# Mutating a nanobody against a NifU family protein

The target is a NifU family protein from Actinomycetes, possibly a single domain of it.

Target sequence: MSEHEAEINEVVGAMNELVARDGGKVSVLGYEEAAARLQLDYDTGRNAECETCLITPDTLRDFVKEGLRSRGVAVADVVVHPS

Starting nanobody, numbered sequentially along the chain: QVQLQESGGGLVQAGGSLRLSCAASGNTISIVDTGWYRQAPGKERELVASIAMHGRPEYADSVKGRFTISRDNAKNTVYLQMNSLKPEDTAVYYCAAIDVFKSKELDMREENINYWGQGTQVTVSS

Predicted structure:
Amino acid sequence: MSEHEAEINEVVGAMNELVARDGGKVSVLGYEEAAARLQLDYDTGRNAECETCLITPDTLRDFVKEGLRSRGVAVADVVVHPS
Amino acid sequence: QVQLQESGGGLVQAGGSLRLSCAASGNTISIVDTGWYRQAPGKERELVASIAMHGRPEYADSVKGRFTISRDNAKNTVYLQMNSLKPEDTAVYYCAAIDVFKSKELDMREENINYWGQGTQVTVSS
């Protein structure tokens, strides 16, 4: 089973609660255990009536890194793929 | 740890204005919702206004049109501009904040609040 799967799911779940307000969705594309690299898909949603209200991919990366760190998971990188 | 510090309270005549500030310090990256509660003597604490990271402000019916909540992200500070103050606005005002990774739900119900300030007194005399 993937290393840190529970912690990753918890953090991604919290991110989904946050971005859902703007119609967004975050999905795990994969976790590369040897590289300690988390790959995410971030769909910002199709209702962009307030584009300045959107959480940017860079902000999402920082949130996810902090959420994992606070759960004792230090990843080398979080890559956010906008879709 | 996150610390919230309120300021701007005081004594004011009815019809007057005050501006409260809530400065956040510490590890604030995960703070996503901030708001103001108040508690008058002998009453339950009630939500007055809130502002989400990416949403419109929300207000209690009793303060709509008189109070305005705003945020300055560069200063990690949330403000409550209180106009047309009434004696019934007399209360201790508390800053409250939600951490996205500690709260079960991202709404400003008291049970979801992760950080509280110590409070600032607002007294409106007639």
């Amino acid at each position: 089973m993937s290393e840190h799967e529970a912690e990753i799911n918890e953090v991604v779940g919290a991110m989904n609660e946050l971005v859902a307000r703007d119609g967004g969705k975050v999905s795990v594309l994969g976790y590369e255990e040897a590289a300690a690299r988390l790959q995410l898909d971030y769909d910002t949603g199709r209702n962009a009536e307030c584009e300045t209200c959107l959480i940017t991919p860079d902000t999402l990366r920082d949130f996810v890194k902090e959420g994992l760190r606070s759960r004792g998971v230090a990843v080398a990188d979080v890559v956010v793929h906008p879709s | 740890q996150v610390q919230l510090q309120e300021s701007g309270g005081g004594l004011v005549q009815a019809g007057g204005s005050l501006r409260l500030s809530c400065a956040a310090s510490g590890n604030t990256i995960s703070i996503v919702d901030t708001g103001w509660y108040r508690q008058a003597p002998g009453k339950e604490r009630e939500l007055v206004a809130s502002i989400a990271m990416h949403g419109r402000p929300e207000y209690a019916d009793s303060v709509k049109g008189r109070f305005t909540i705003s945020r300055d992200n560069a200063k990690n500070t949330v403000y409550l501009q209180m106009n047309s103050l009434k004696p019934e606005d007399t209360a201790v005002y508390y800053c409250a904040a939600i951490d996205v990774f500690k709260s079960k739900e991202l709404d400003m119900r008291e049970e979801n609040i992760n950080y509280w300030g110590q409070g600032t007194q607002v007294t409106v005399s007639s």

Every binding verdict here comes from assessing the interface of a predicted structure, so structures and outcomes alike are computed, not measured.

## Round 1: His54Trp

His54Trp, in the nanobody's CDR2, is predicted to be harmful compared with the starting design. The histidine rests against the target's loop residues Cys53 and Leu54, whereas tryptophan lies against Leu18 and Ile55. The binder's Val100 also loses touch with target Ala14. The larger ring may not fit where the histidine sits, and the starting design remains the incumbent.

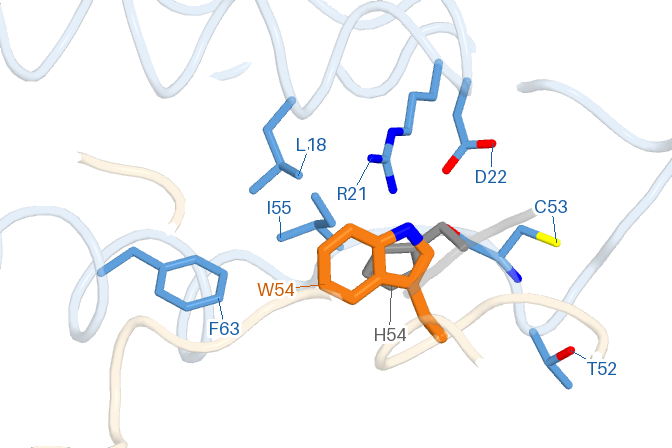
His54Trp near target Leu18, Cys53 and Ile55, with the old side chain in gray, the new one in orange and target residues in blue. Here and below, any dashes link polar atoms that lie close in one sampled model; the text follows the consensus of the predictions, so the two can differ.

## Round 2: Ser30Thr

With Ser30Thr in CDR1, predicted affinity rises. Serine only grazes the target's Phe63, while threonine packs against Glu66 on the same helix, probably helped by its extra methyl group. The contact between binder Val100 and target Ala14 disappears here too, so that loss need not be costly. This variant becomes the incumbent.

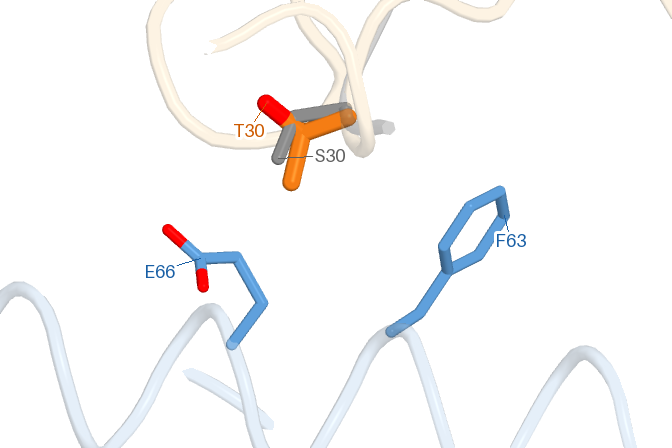
Ser30Thr beside target Phe63 and Glu66.

## Round 3: Phe101Leu

Phe101Leu, in CDR3, is expected to hurt. The phenylalanine fills a largely nonpolar patch formed by target Val11, Ala14, Met15, Phe63 and Gly67, bridging two helices. Leucine reaches only Glu66 and Gly67. It is still hydrophobic, but apparently lacks the length and flat face needed to span the patch, so Phe101 stays.

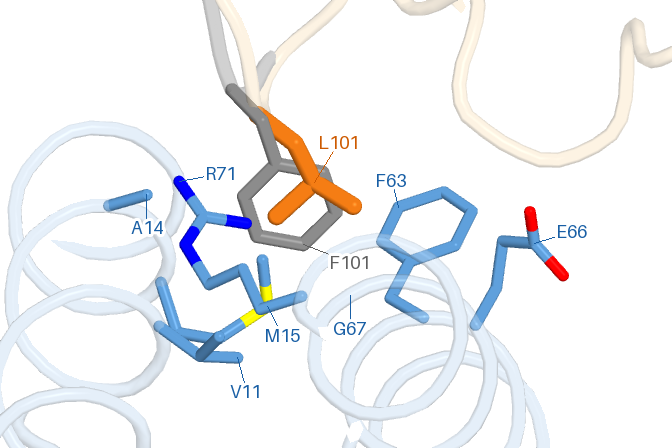
Phe101Leu among target Val11, Ala14, Met15, Phe63, Glu66 and Gly67.

## Round 4: Val100Glu

Predicted affinity falls sharply with Val100Glu. In the incumbent, this CDR3 valine sits against the target's Met15 and Leu18. With glutamate, the nanobody cannot be placed reliably on the target, so there are no new contacts to interpret. A likely cause is that a charged group gives up its water here and finds no partner among these greasy side chains.

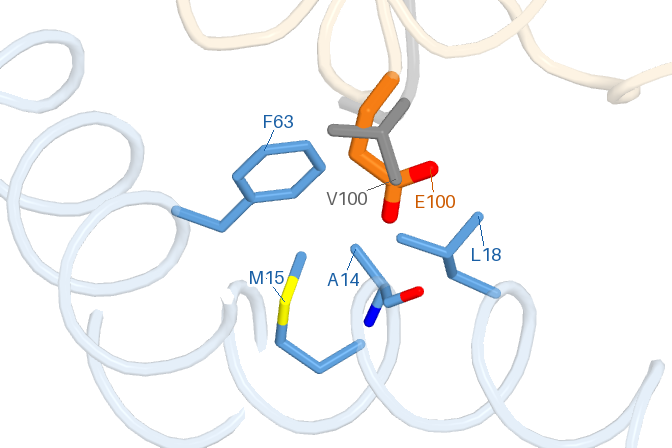
Val100Glu with target Ala14, Met15, Leu18 and Phe63.

## Round 5: Val100Ser

Val100Ser is also predicted to be very damaging. Again, the packing against target Met15 and Leu18 gives way to an uncertain binding arrangement. Serine is small and neutral, so charge alone cannot explain both results. The common factor seems to be the loss of nonpolar bulk, and Val100 is retained.

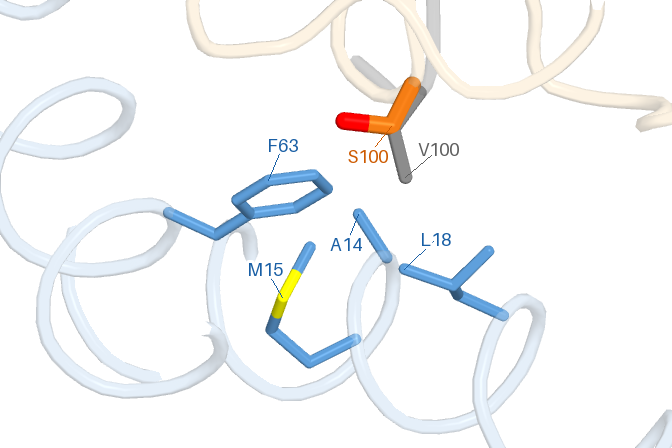
Val100Ser next to target Met15, Leu18 and Phe63.

## Round 6: Phe101Val

The Phe101Val variant is predicted to bind more weakly than the incumbent. Valine keeps the contact with target Gly67 and makes a backbone hydrogen bond to Arg71, but leaves Val11, Ala14, Met15 and Phe63. The binder's Thr30 and Val100 move onto Phe63, while its Ile29 comes off Glu66. As with leucine, a smaller side chain seems unable to replace the ring, so the incumbent stands.

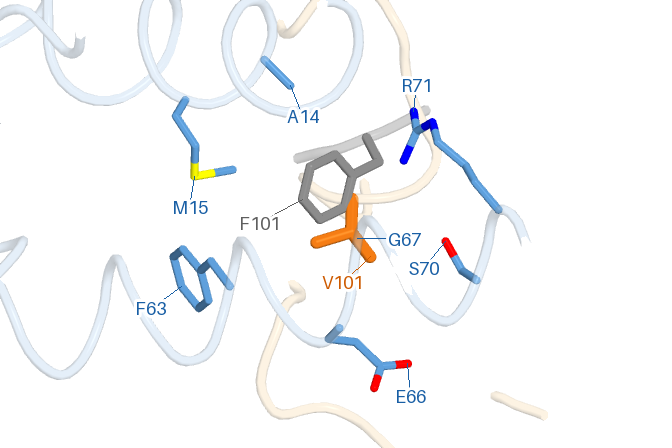
Phe101Val with target Ala14, Met15, Phe63, Gly67 and Arg71.

## Round 7: Asn27Tyr + Ile29Ala + Ala52Asp

Asn27Tyr + Ile29Ala + Ala52Asp is predicted to be advantageous. In CDR1, Tyr27 preserves the asparagine's hydrogen bond to target Glu66 and adds packing against it. Ala29 gives up the isoleucine's contact with Glu66 and just brushes Phe63. In CDR2, position 52 hardly reaches target Arg21 as either alanine or aspartate.

Elsewhere, binder Met53 gains target Leu18, and binder Arg56 forms a salt bridge with Asp22 and packs against Cys53, although His54 loses a contact with Ile55. Tyrosine plausibly suits a glutamate by offering both a hydroxyl and a broad ring, but no single mutation can take the credit. All three enter the new incumbent.

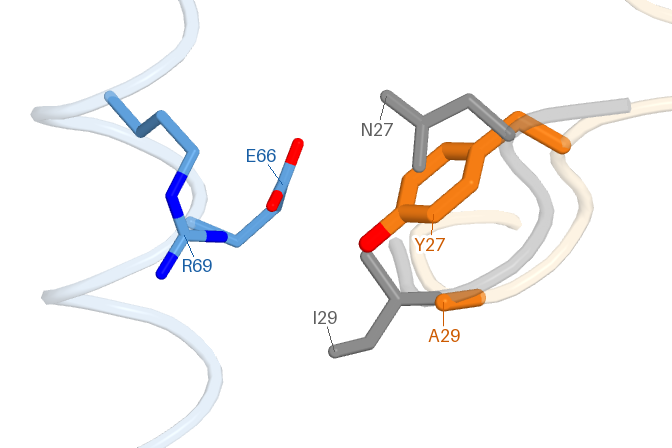
Asn27Tyr and Ile29Ala near target Glu66 and Arg69.

## Round 8: Phe101Trp

Phe101Trp is expected to hurt badly. Tryptophan covers the same target patch as phenylalanine, exchanging a backbone hydrogen bond to Arg71 for a hydrogen bond to the backbone of Phe63. Binder His54 also gains packing and a hydrogen bond at target Leu54. However, Tyr27 loses its hold on target Glu66, and Met53 leaves Leu18.

The bigger ring may shift the whole nanobody. Since smaller and larger replacements both fare worse, the site appears to select for phenylalanine's shape, and Phe101 is kept.

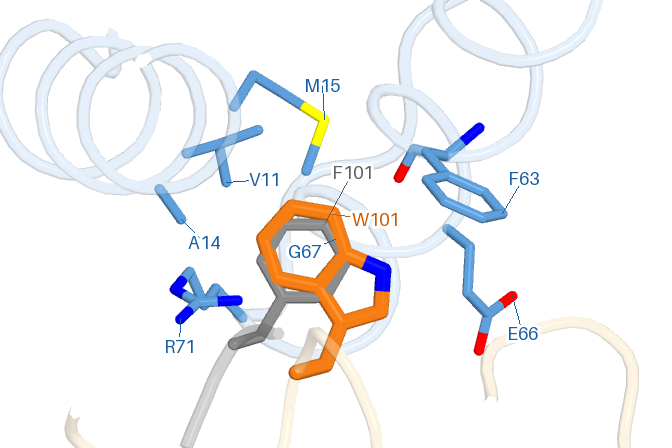
Phe101Trp surrounded by target Val11, Ala14, Met15, Phe63, Gly67 and Arg71.

## Round 9: Tyr27Ser + Asp52Val + Phe101Leu

For Tyr27Ser + Asp52Val + Phe101Leu, predicted affinity drops steeply. Ser27 makes no lasting contact where tyrosine held target Glu66, and Val52 stays as marginal to Arg21 as the aspartate. Leu101 again touches only Glu66 and Gly67. In CDR2, His54 gains target Leu54, but Met53 loses Leu18 and Arg56 loses Cys53.

Phe101Leu is unfavorable alone in round 3, so it probably contributes, though the shares cannot be separated. None of these mutations is carried forward.

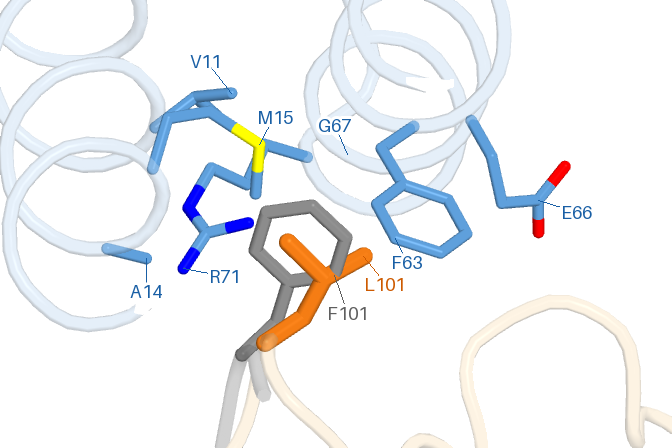
Phe101Leu with target Val11, Met15, Phe63, Glu66 and Gly67.

## Round 10: Tyr27Leu + Asp33Gln + Leu106Lys

Tyr27Leu + Asp33Gln + Leu106Lys is predicted to be severely harmful, and yields no trustworthy placement on the target. In the incumbent, Tyr27 bonds to target Glu66, and Asp33 in CDR1 forms a salt bridge with Arg21. Leu106 in CDR3 lies on Glu17 and Leu18, with a backbone hydrogen bond to Arg21.

The mutations remove a hydroxyl, neutralize an acid and put a positive charge near the target's arginine. Any of these could matter, and the incumbent is unchanged.

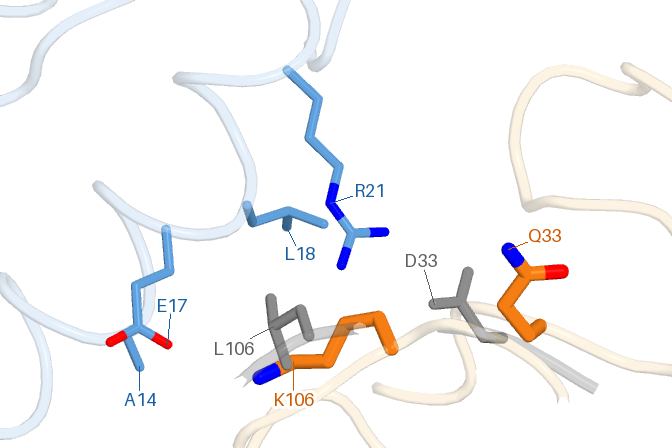
Leu106Lys and Asp33Gln near target Glu17, Leu18 and Arg21.

## Round 11: Leu106Phe

Leu106Phe is predicted to bind much more weakly. Phenylalanine still packs against target Glu17 and Leu18, but the backbone hydrogen bond to Arg21 is gone. Binder Arg56 leaves target Cys53 and ends up close to Arg21, a like charge, while Val100 loses Ala14. A rigid ring may push this part of CDR3 out of position, so Leu106 remains.

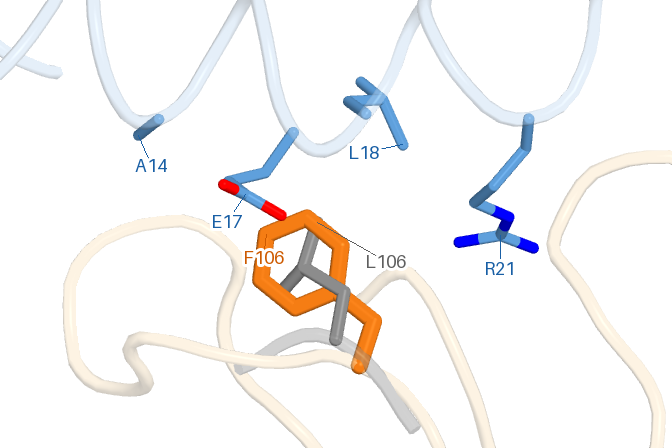
Leu106Phe against target Ala14, Glu17, Leu18 and Arg21.

## Round 12: Met53Ile

Met53Ile, in CDR2, is expected to help. Methionine touches target Leu18, Ile55 and Phe63, and isoleucine keeps only Ile55 and Phe63. The neighboring His54 trades a hydrogen bond to the backbone of target Cys53 for one to Asp22, and gains packing against Asp22 and Leu54. Arg56 loses its salt bridge with Asp22, and Val100 loses Ala14.

With gains and losses mixed, the contacts give no clear explanation. Perhaps the shorter, branched side chain lets CDR2 settle more snugly. Ile53 joins the incumbent.

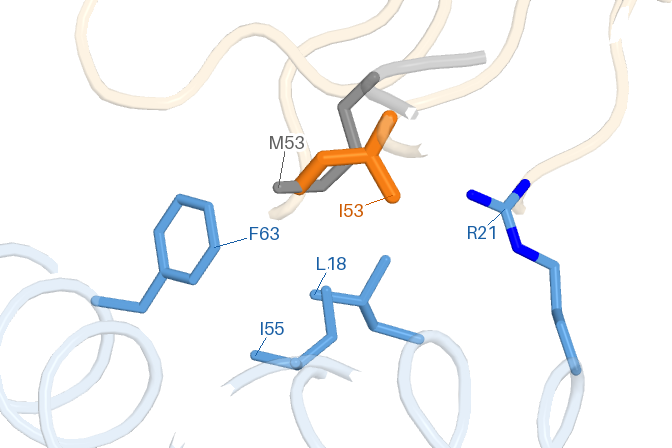
Met53Ile with target Leu18, Arg21, Ile55 and Phe63.

## Round 13: Ala29Thr + Thr30Ser + Val32Thr

Ala29Thr + Thr30Ser + Val32Thr, all in CDR1, is predicted to be highly damaging. Positions 29 and 30 only skim the target in the incumbent, whereas Thr29 packs against Asp62 and Glu66, and Ser30 against Phe63. Thr32 retains the valine's contacts with Leu18 and Phe63, but brings a hydroxyl to that nonpolar surface.

Meanwhile, binder Tyr27 moves from target Glu66 to Arg69, losing its hydrogen bond. That shift, the added polarity at 32 or the reversal of round 2 could each be responsible. The set is dropped.

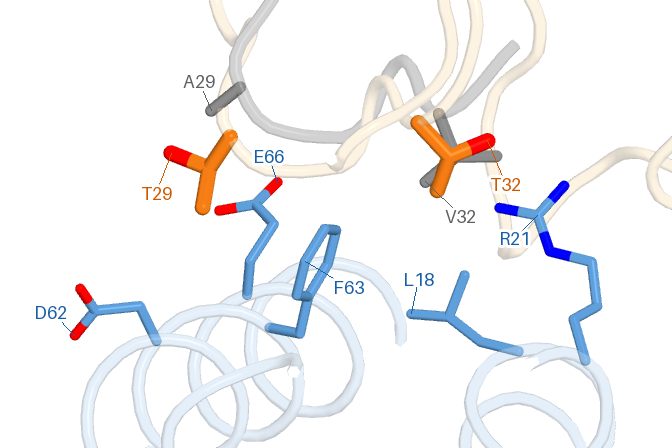
Val32Thr and Ala29Thr near target Leu18, Asp62, Phe63 and Glu66.

## Round 14: Asp33Asn

Asp33Asn brings a large fall in predicted affinity. The aspartate's salt bridge with target Arg21 vanishes, and asparagine finds no stable partner. Binder Leu106 loses its backbone hydrogen bond to Arg21, and His54 stops packing against Asp22. Arg56 regains a salt bridge with Asp22 but also approaches the positive Arg21.

Asparagine is nearly the same size as aspartate, which points to the negative charge as the important feature. It may also hold Arg21 in place for Leu106. Asp33 stays.

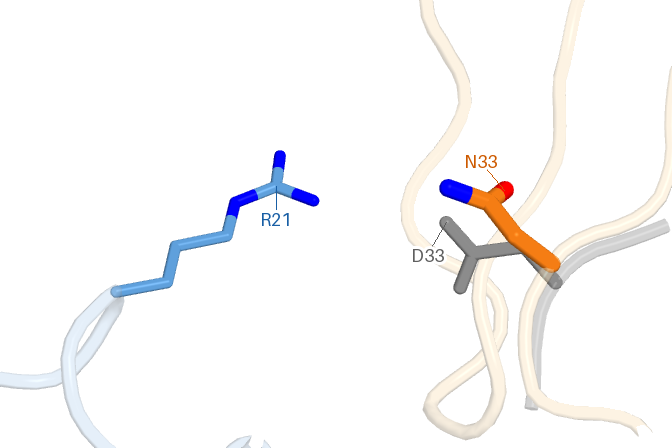
Asp33Asn opposite target Arg21.

## Round 15: Asn114Ala

Asn114Ala is predicted to be harmless, with no real gain either. Although the position belongs to CDR3, neither side chain touches the target consistently, which probably explains the indifference. The incumbent keeps Asn114.

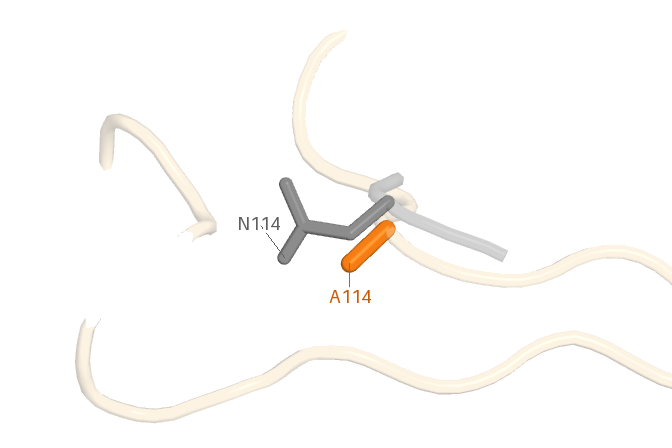
Asn114Ala, with no target residue close enough to draw.

## Round 16: Arg56Ser

Arg56Ser, in CDR2, is expected to hurt. In the incumbent, the arginine forms a salt bridge with target Glu49 and lies against Cys53, both in a loop. Serine makes no persistent contact, presumably lacking both the reach and the charge. A new hydrogen bond from binder His54 to the backbone of target Thr52 does not appear to compensate, so Arg56 is kept.

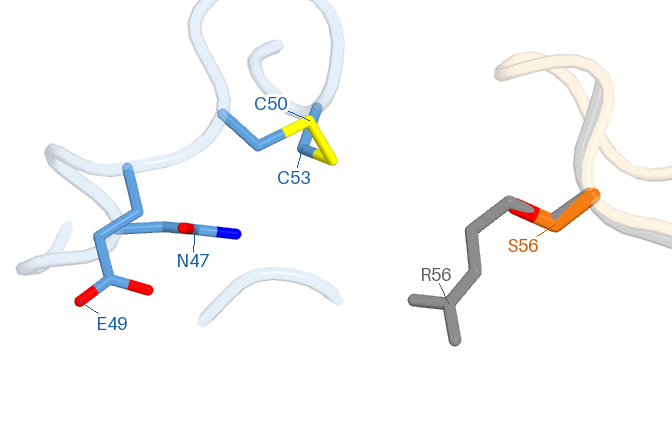
Arg56Ser beside target Asn47, Glu49, Cys50 and Cys53.

## The final design

The best design overall is the incumbent from round 12, carrying Asn27Tyr + Ile29Ala + Ser30Thr + Ala52Asp + Met53Ile. It is predicted to bind much more tightly than the starting nanobody, although its modelled interface is only moderately certain.

Final sequence: QVQLQESGGGLVQAGGSLRLSCAASGYTATIVDTGWYRQAPGKERELVASIDIHGRPEYADSVKGRFTISRDNAKNTVYLQMNSLKPEDTAVYYCAAIDVFKSKELDMREENINYWGQGTQVTVSS

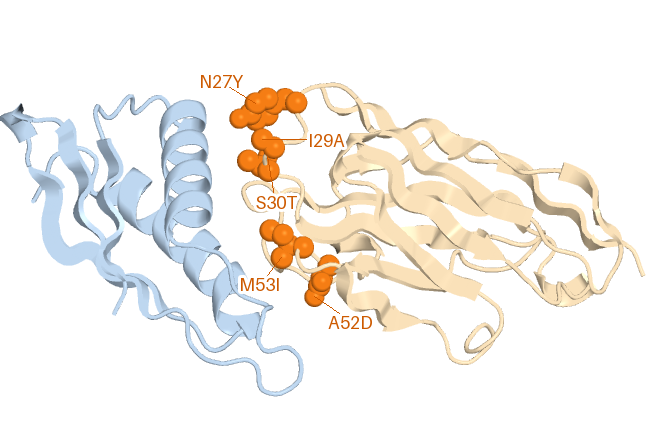
The whole final complex, with the target in pale blue, the binder in pale orange and the side chains that differ from the start as orange spheres.

## What this target wants from a binder

The predictions favor a closely fitted nonpolar center. Binder position 101 prefers phenylalanine across target Val11, Ala14, Met15, Phe63 and Gly67. Val100 and Val32 cover Leu18 and Phe63, and isoleucine is preferred to methionine at 53, against Ile55 and Phe63. Leucine at 106 lies on Glu17 and Leu18 while leaving its backbone able to bond to Arg21.

Around that center, they favor matched polar partners: Asp33 for target Arg21, Arg56 for Glu49, and His54 for Asp22 and the loop from Cys53 to Ile55. Tyr27 against Glu66 also looks useful, though it is never tested alone, and threonine is preferred to serine at 30.

The changes to avoid, on these predictions, are polar residues at 100, smaller or larger side chains at 101, bulkier rings at 54 and 106, and loss of the charge at 33 or 56.